# Minibinder design against a Bet v I/Major latex protein domain

A lysine on the target's C-terminal helix marked the center of this binding site, offering both a positive tip and a long hydrocarbon stem. The target was a Bet v I/Major latex protein domain-containing protein from Magnoliidae, and the binder was a helical miniprotein of 68 residues. All structures and binding effects described here were predicted by computation, and none was measured.

Target sequence: MVAGTYVHESISPVPVSRLWKASADGDKITPKILPELISSIVILEGNGGVGTVKQLNFTQAMKEFSYVKERVDAIDGEKHVYKSTVVGGGLMGIKFKAYAFQVKMEATSEGGTKTTLTLEYDTVGDTQMSQEELGDIAKKMMSIPKAIETHLLANPDAYA

Starting binder: DEEIKKALEKMNEDELEKAFREAYDKGDLKLAAAIVRQLWKQSLGDSDKAMYYFNLEYDLLAEAARRQ

Modelled complex:
Amino acid sequence: MVAGTYVHESISPVPVSRLWKASADGDKITPKILPELISSIVILEGNGGVGTVKQLNFTQAMKEFSYVKERVDAIDGEKHVYKSTVVGGGLMGIKFKAYAFQVKMEATSEGGTKTTLTLEYDTVGDTQMSQEELGDIAKKMMSIPKAIETHLLANPDAYA
Amino acid sequence: DEEIKKALEKMNEDELEKAFREAYDKGDLKLAAAIVRQLWKQSLGDSDKAMYYFNLEYDLLAEAARRQ
Repeated sequence: MVAGTYVHESISPVPVSRLWKASADGDKITPKILPELISSIVILEGNGGVGTVKQLNFTQAMKEFSYVKERVDAIDGEKHVYKSTVVGGGLMGIKFKAYAFQVKMEATSEGGTKTTLTLEYDTVGDTQMSQEELGDIAKKMMSIPKAIETHLLANPDAYA
Repeated sequence: DEEIKKALEKMNEDELEKAFREAYDKGDLKLAAAIVRQLWKQSLGDSDKAMYYFNLEYDLLAEAARRQ
């Protein structure tokens, strides 16, 4: 078992308040804006706040797994920080014995958003993950956030 | 434009690529992005191609936003 952390950063022209508001509504809108990949998001426990357990169900387009189950660990609406732990499905038992992520959004001086994804993990086995493998995983995890961002760019009045 | 979306859904990859080039060359980046969205749908099951189109749609919409 190898513990590690990986950080992915990205920049968006969307203002942080818009991106945060839309992302906070992500469970509701994601199956509507990305139906080709996400068939449904089901709340298993809770109401969307801290302690919520939710299941994301994927279409056949996701080849590695058909669902992921996540628990919401933290939401800070003032600092724009979201933390979640994978508790089933996804890469559990495939690449990781445990993994979790944090998303932080910060305003840029240009009026947009810097989004930082921090992946924390313990691997299956003793093999250390390469930066290339971790980068690919992080990019896939960013697909839903990027779909939300794309929606906002295409719809100027949404979450304004 | 629901009519545009329905028209694009009927097009094959070659037709979509031609339509994309025309929209892009005219500077209609939002239409170009809508075409790329349809190409993305047709690329499901090929993760490299799907990733390419997903990122291209974003780039086109971000550029359209900067030009406003």

Initially, the binder's fourth helix lay along that target helix. Phe54 packed against the target's Lys146 and Ala147, Glu57 against Thr150, and Leu61 against Leu153 and Ala154. Binder Asn55 hydrogen-bonded to Lys146, while Tyr58 rested on Lys146 and Glu149 and hydrogen-bonded to the latter. From the third helix, Trp40 reached the target's loop residue Glu36.

Each candidate carried changes to the binder and was compared with the reference, the best design up to that point.

## Candidate 1: K30R/M51F

K30R/M51F raised predicted affinity and became the reference. Neither original residue had held a steady contact. Arg30, on the third helix, now hydrogen-bonded to the backbone of the target's Leu153, while Phe51, on the fourth, packed against the target's Glu36 and Leu37. Arginine offers more hydrogen-bond donors than lysine, and phenylalanine a more rigid surface than methionine, so either could have helped.

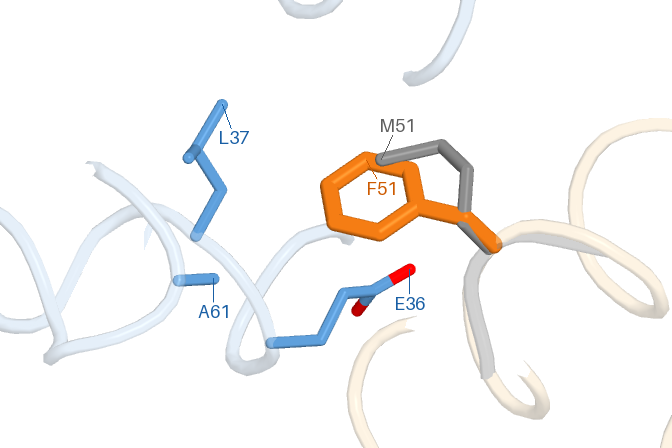
M51F beside target Glu36, Leu37 and Ala61, with the old binder laid onto the new pose, the old side chain gray, the new one orange and target residues blue. Throughout, dashed lines are the polar contacts of just the one model drawn; only those that persist from model to model count as bonds in the text.

## Candidate 2: F51Y/Y58W

F51Y/Y58W underperformed the reference in silico. No reliable pose emerged, so only the earlier contacts offered clues. Tyrosine added a polar group to the ring beside the target's Leu37, and tryptophan removed the hydroxyl suited to bonding with the target's Glu149. Their effects could not be separated.

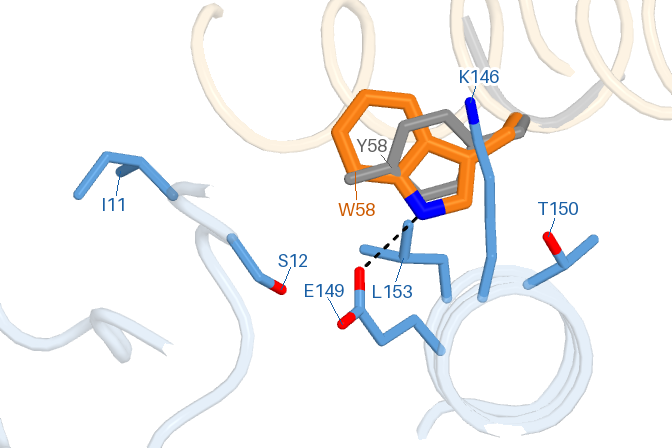
Y58W with target Ile11, Lys146, Glu149 and Leu153.

## Candidate 3: W40Y/Y58E/A62S

Predicted affinity was far lower with W40Y/Y58E/A62S, and the binder's placement was uncertain. Trp40 had packed on the target's Pro35 and Glu36 and hydrogen-bonded to Glu36, whereas Ala62 had only grazed the target's Pro13 and Leu153. Glu58 would have brought a negative charge beside the target's Glu149, making repulsion one plausible cause.

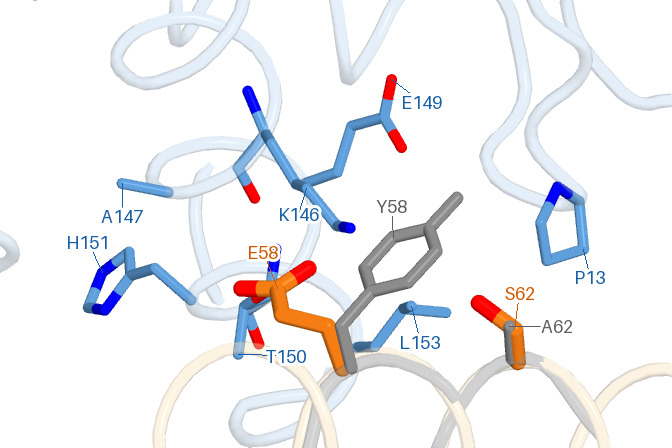
Y58E and A62S laid onto the reference pose, near target Pro13, Lys146, Glu149 and Leu153.

## Candidate 4: S47G/L61D

S47G/L61D was expected to reduce affinity sharply. The model could not place this binder with confidence. Ser47 had rested on the target's Ala61, and Leu61 on its Leu153 and Ala154. Burying aspartate against that nonpolar patch would probably be costly, although glycine might also have loosened the fourth helix.

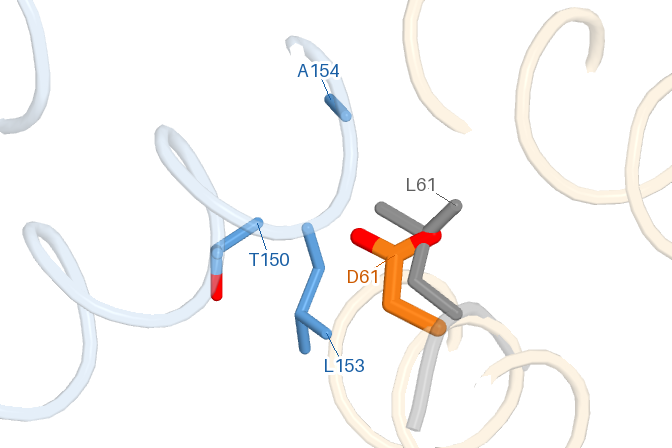
L61D laid onto the reference pose, facing target Thr150, Leu153 and Ala154.

## Candidate 5: L44H/A62M

L44H/A62M left predicted affinity about the same, and the reference stayed. In the binder's loop, His44 lost the faint contact that leucine had made with the target's Glu36. Met62 packed against the target's Pro13 and Leu153, which alanine had only brushed. There was apparently room for a larger side chain here, but the pair brought no net gain.

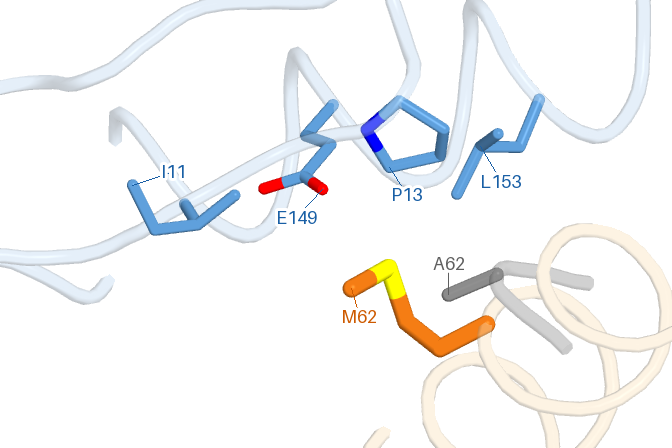
A62M among target Ile11, Pro13, Glu149 and Leu153.

## Candidate 6: F54I/L61P

F54I/L61P was far inferior by the score and yielded no trustworthy pose. Phe54 had bridged the target's Leu34, Lys146 and Ala147, a span that the shorter isoleucine might not cover. Proline removed the leucine that packed on the target's Leu153 and Ala154 and, lacking a backbone NH, probably disrupted the helix too.

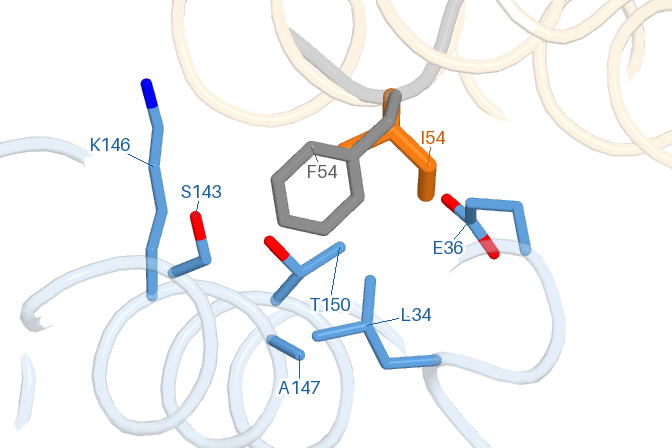
F54I laid onto the reference pose, near target Leu34, Ser143, Lys146 and Ala147.

## Candidate 7: W40F

W40F alone was expected to enhance affinity greatly, and it was carried forward. Tryptophan had packed on the target's Pro35 and Glu36 and hydrogen-bonded to Glu36. Phenylalanine gave up that bond and packed on Leu34 and Glu36.

Its neighbors also engaged the target: Arg37 gained a hydrogen bond to the Ile33 backbone and a salt bridge with Glu36, and Lys41 packed on Glu36. Meanwhile, binder Phe51 lost contact with Leu37, and Ala65 with Pro13. The smaller ring seemingly let the third helix settle better against the target's loop, outweighing those losses.

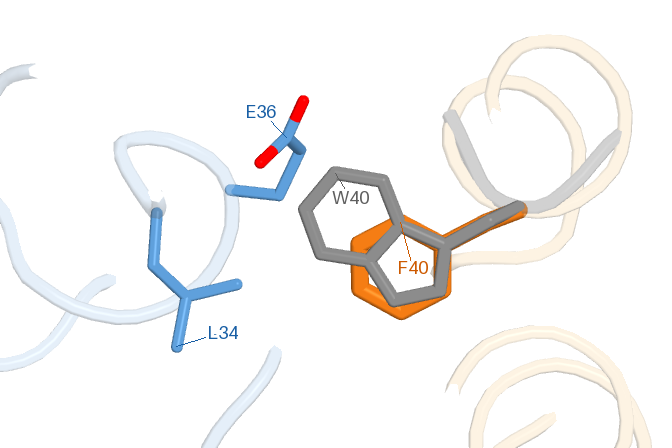
W40F beside target Leu34 and Glu36, with the old binder laid onto the new pose.

## Candidate 8: F40Y/L44N/F54V

F40Y/L44N/F54V underperformed badly in silico. Tyr40 hydrogen-bonded to the target's backbone at Leu34 and Glu36 and added packing on Pro35, while binder Ser47 and Ala50 picked up contacts with the target's Ala61 and Leu37, respectively.

However, Val54 only skimmed the target, where phenylalanine had packed on Leu34, Ser143, Lys146 and Ala147. Asn44 retained little of leucine's contact with the target's Glu36, which also lost its Arg37 salt bridge and Lys41 packing. The new hydrogen bonds apparently could not make up for these losses.

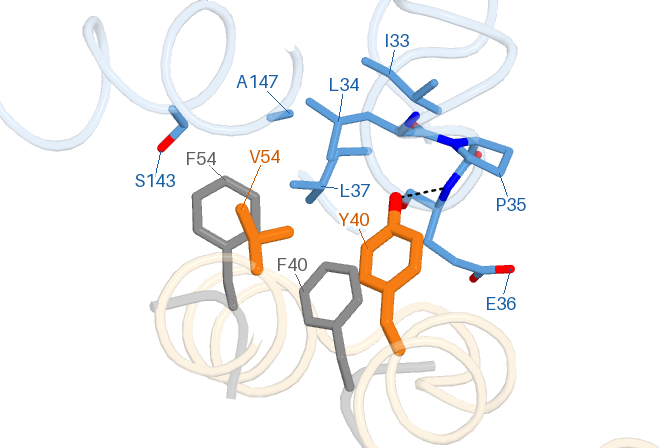
F40Y and F54V with target Leu34, Pro35, Glu36, Ser143 and Ala147.

## Candidate 9: Y58K

Y58K by itself made predicted affinity much lower, leaving no dependable pose. Tyr58 had hydrogen-bonded to the target's Glu149 and Ile11 backbone while packing on Lys146, Glu149 and Leu153. Lysine could in principle pair with Glu149, but it probably could not replace both the flat surface and the two-way bonding.

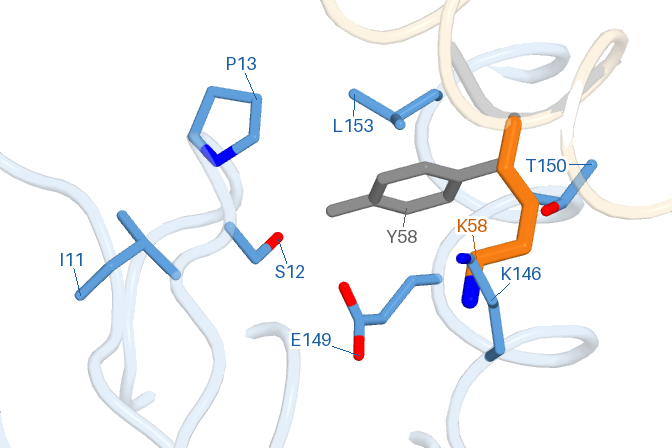
Y58K laid onto the reference pose, near target Ile11, Lys146, Glu149 and Leu153.

## Candidate 10: L44Y/Y58W/L61N

With L44Y/Y58W/L61N, the design was far inferior by the score, and its pose was unresolved. The changes replaced the leucine against the target's Glu36, removed the hydroxyl near its Ile11 and Glu149, and set a polar amide opposite its Leu153 and Ala154. Any of these could have contributed.

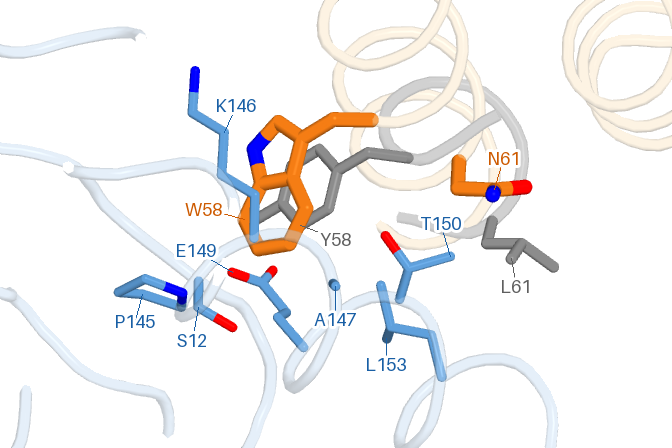
Y58W and L61N with target Lys146, Glu149, Thr150 and Leu153.

## Candidate 11: I35V/Y58R/A65V

I35V/Y58R/A65V outperformed the reference in silico and replaced it. Arg58 kept the hydrogen bond to the target's Ile11 backbone and the packing on Lys146 and Glu149, and formed a salt bridge with Glu149. Unlike lysine, arginine ends in a flat group with several donors, which may explain why it could stand in for tyrosine.

Position 58 no longer packed on the target's Leu153, but Val65 covered both Leu153 and Pro13, where alanine had barely reached Leu153. Binder Leu44 also gained contact with the target's Ala61, and position 35 still made no steady contact. No single change could be credited.

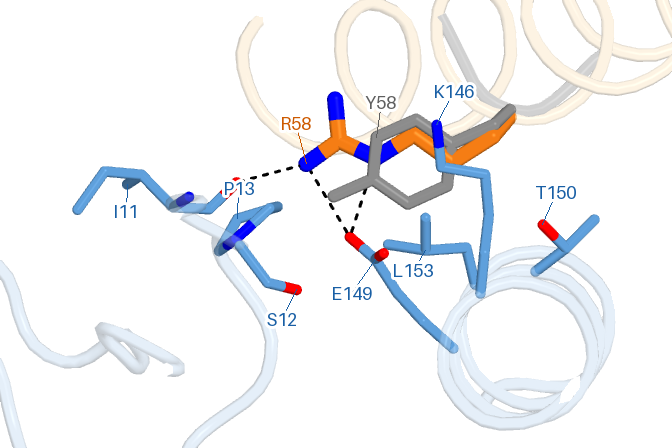
Y58R among target Ile11, Lys146, Glu149 and Leu153.

## Candidate 12: G45K

G45K was expected to reduce affinity markedly and gave no convincing pose. Gly45, in the binder's loop, had only grazed the target's Lys63, so lost contact explained little. Charge repulsion or loop strain was conceivable, but neither was established.

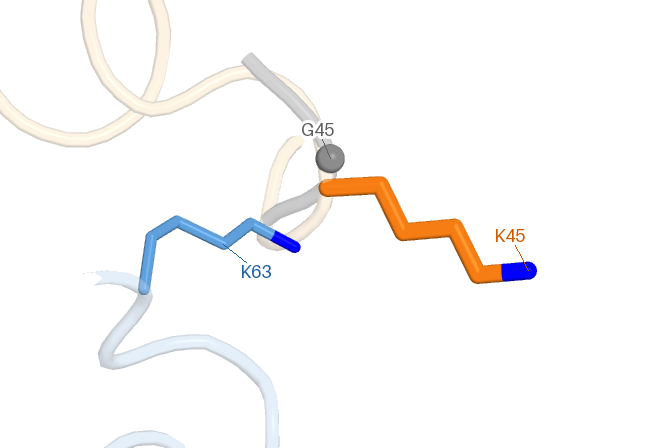
G45K laid onto the reference pose, near target Lys63.

## Candidate 13: E9A/K26A/V36A

E9A/K26A/V36A matched the reference in silico and was not kept. These positions, one on each of the binder's first three helices, had no steady target contact before or after, consistent with their tolerance of alanine.

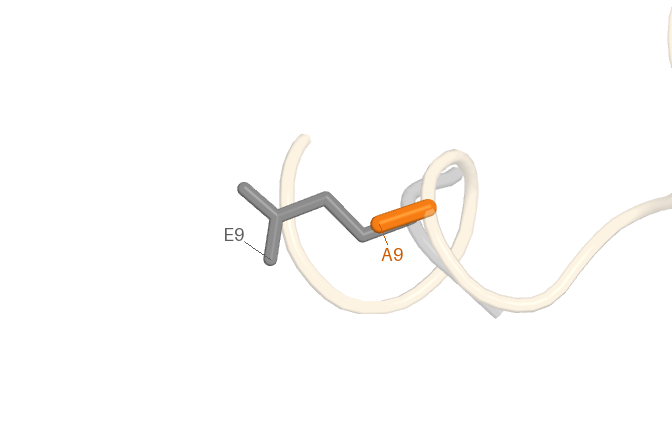
E9A, with no target residue close enough to be drawn.

## Candidate 14: A7E/G45K/N55D

Predicted affinity was essentially unchanged with A7E/G45K/N55D, so the reference stood. Asp55 turned the hydrogen bond with the target's Lys146 into a salt bridge. Lys45 grazed the target's Lys63 as glycine had, and position 7 remained out of contact.

G45K was therefore tolerated here despite its poor prediction alone. The added negative charges may have compensated, but the contacts did not settle the question.

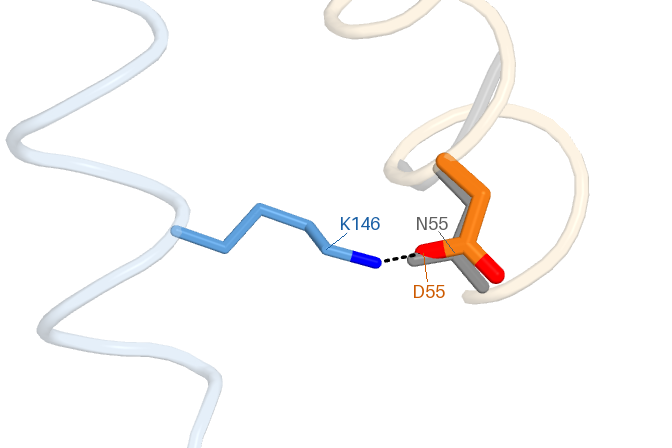
N55D beside target Lys146.

## Candidate 15: G45L/E57Y/R58I

G45L/E57Y/R58I fell far below the reference in predicted affinity, with no credible pose. Isoleucine could not reproduce Arg58's bonds to the target's Ile11 and Glu149. Tyrosine added bulk where Glu57 had packed on the target's Thr150, and leucine replaced the flexible loop glycine, so the cause remained ambiguous.

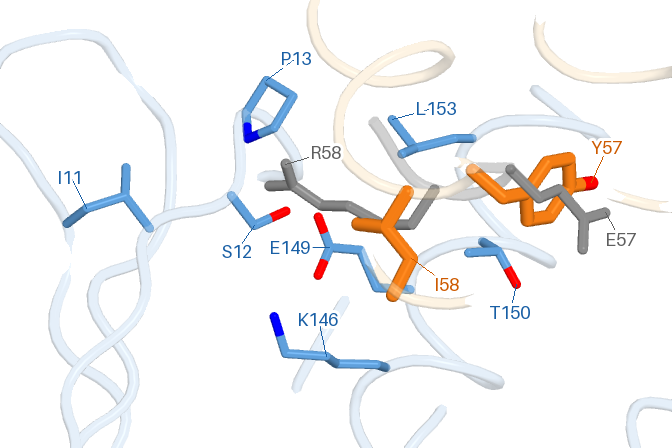
R58I and E57Y near target Ile11, Lys146, Glu149 and Thr150.

## Candidate 16: R21K

R21K was level with the reference by the score and was not adopted. This swap on the binder's second helix preserved the charge, and neither residue steadily touched the target.

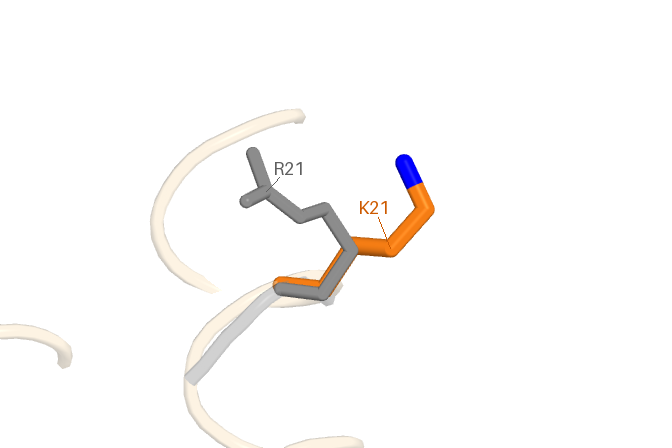
R21K, with no target residue near enough to be shown.

## Candidate 17: E9A/N55D

E9A/N55D was expected to leave affinity about the same, and the reference was retained. Position 9 stayed out of contact. Asp55 replaced asparagine's hydrogen bond with salt bridges to the target's Lys139 and Lys146. Binder Ser47 also gained contacts with the target's Ala61 and Lys63, and Phe51 with Leu37. The cost of stripping water from charged groups may have offset the added attraction.

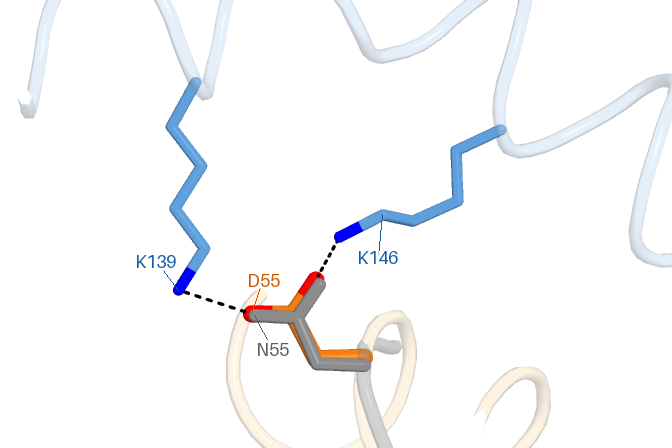
N55D with target Lys139 and Lys146.

## The resulting design

Candidate 11 was the best overall, carrying K30R/I35V/W40F/M51F/Y58R/A65V. Its predicted affinity was far higher than that of the starting binder, and its interface was modelled with confidence.

Final binder: DEEIKKALEKMNEDELEKAFREAYDKGDLRLAAAVVRQLFKQSLGDSDKAFYYFNLERDLLAEAVRRQ

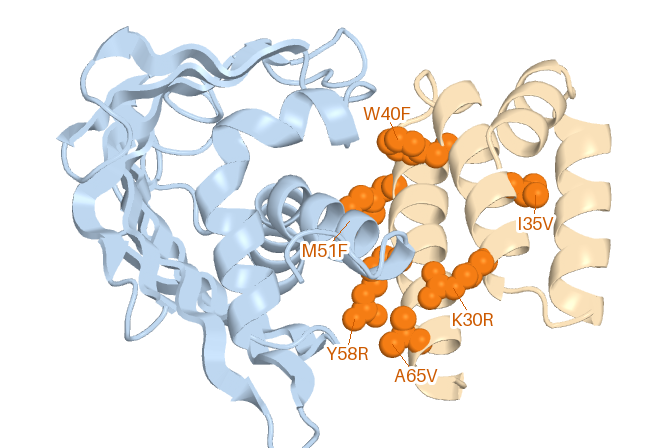
The final complex, with the target pale blue, the binder pale orange and side chains that differ from the start as orange spheres.

## What the predictions favored

Along the target's helix, the predictions favored nonpolar binder side chains: Phe54 across Leu34, Ser143, Lys146 and Ala147, Leu61 on Leu153 and Ala154, and Val65 on Pro13 and Leu153. Position 58 suited arginine or tyrosine, both able to pack on Lys146 while bonding to Glu149 and the Ile11 backbone.

At the target's loop, phenylalanine was strongly preferred to tryptophan at binder position 40, with Arg37, Lys41 and Leu44 gathered around the target's Glu36. Binder Arg30, Phe51 and Glu57 added contacts with Leu153, Lys139 and Thr150, respectively, and either asparagine or aspartate at 55 could partner Lys146.

The predictions argued against lysine at 58 and against replacing Gly45 with lysine on its own. Smaller side chains at 54, polar residues or proline at 61, tyrosine at 40, and glutamate, tryptophan or isoleucine at 58 also appeared only in poorer candidates, though always alongside other changes.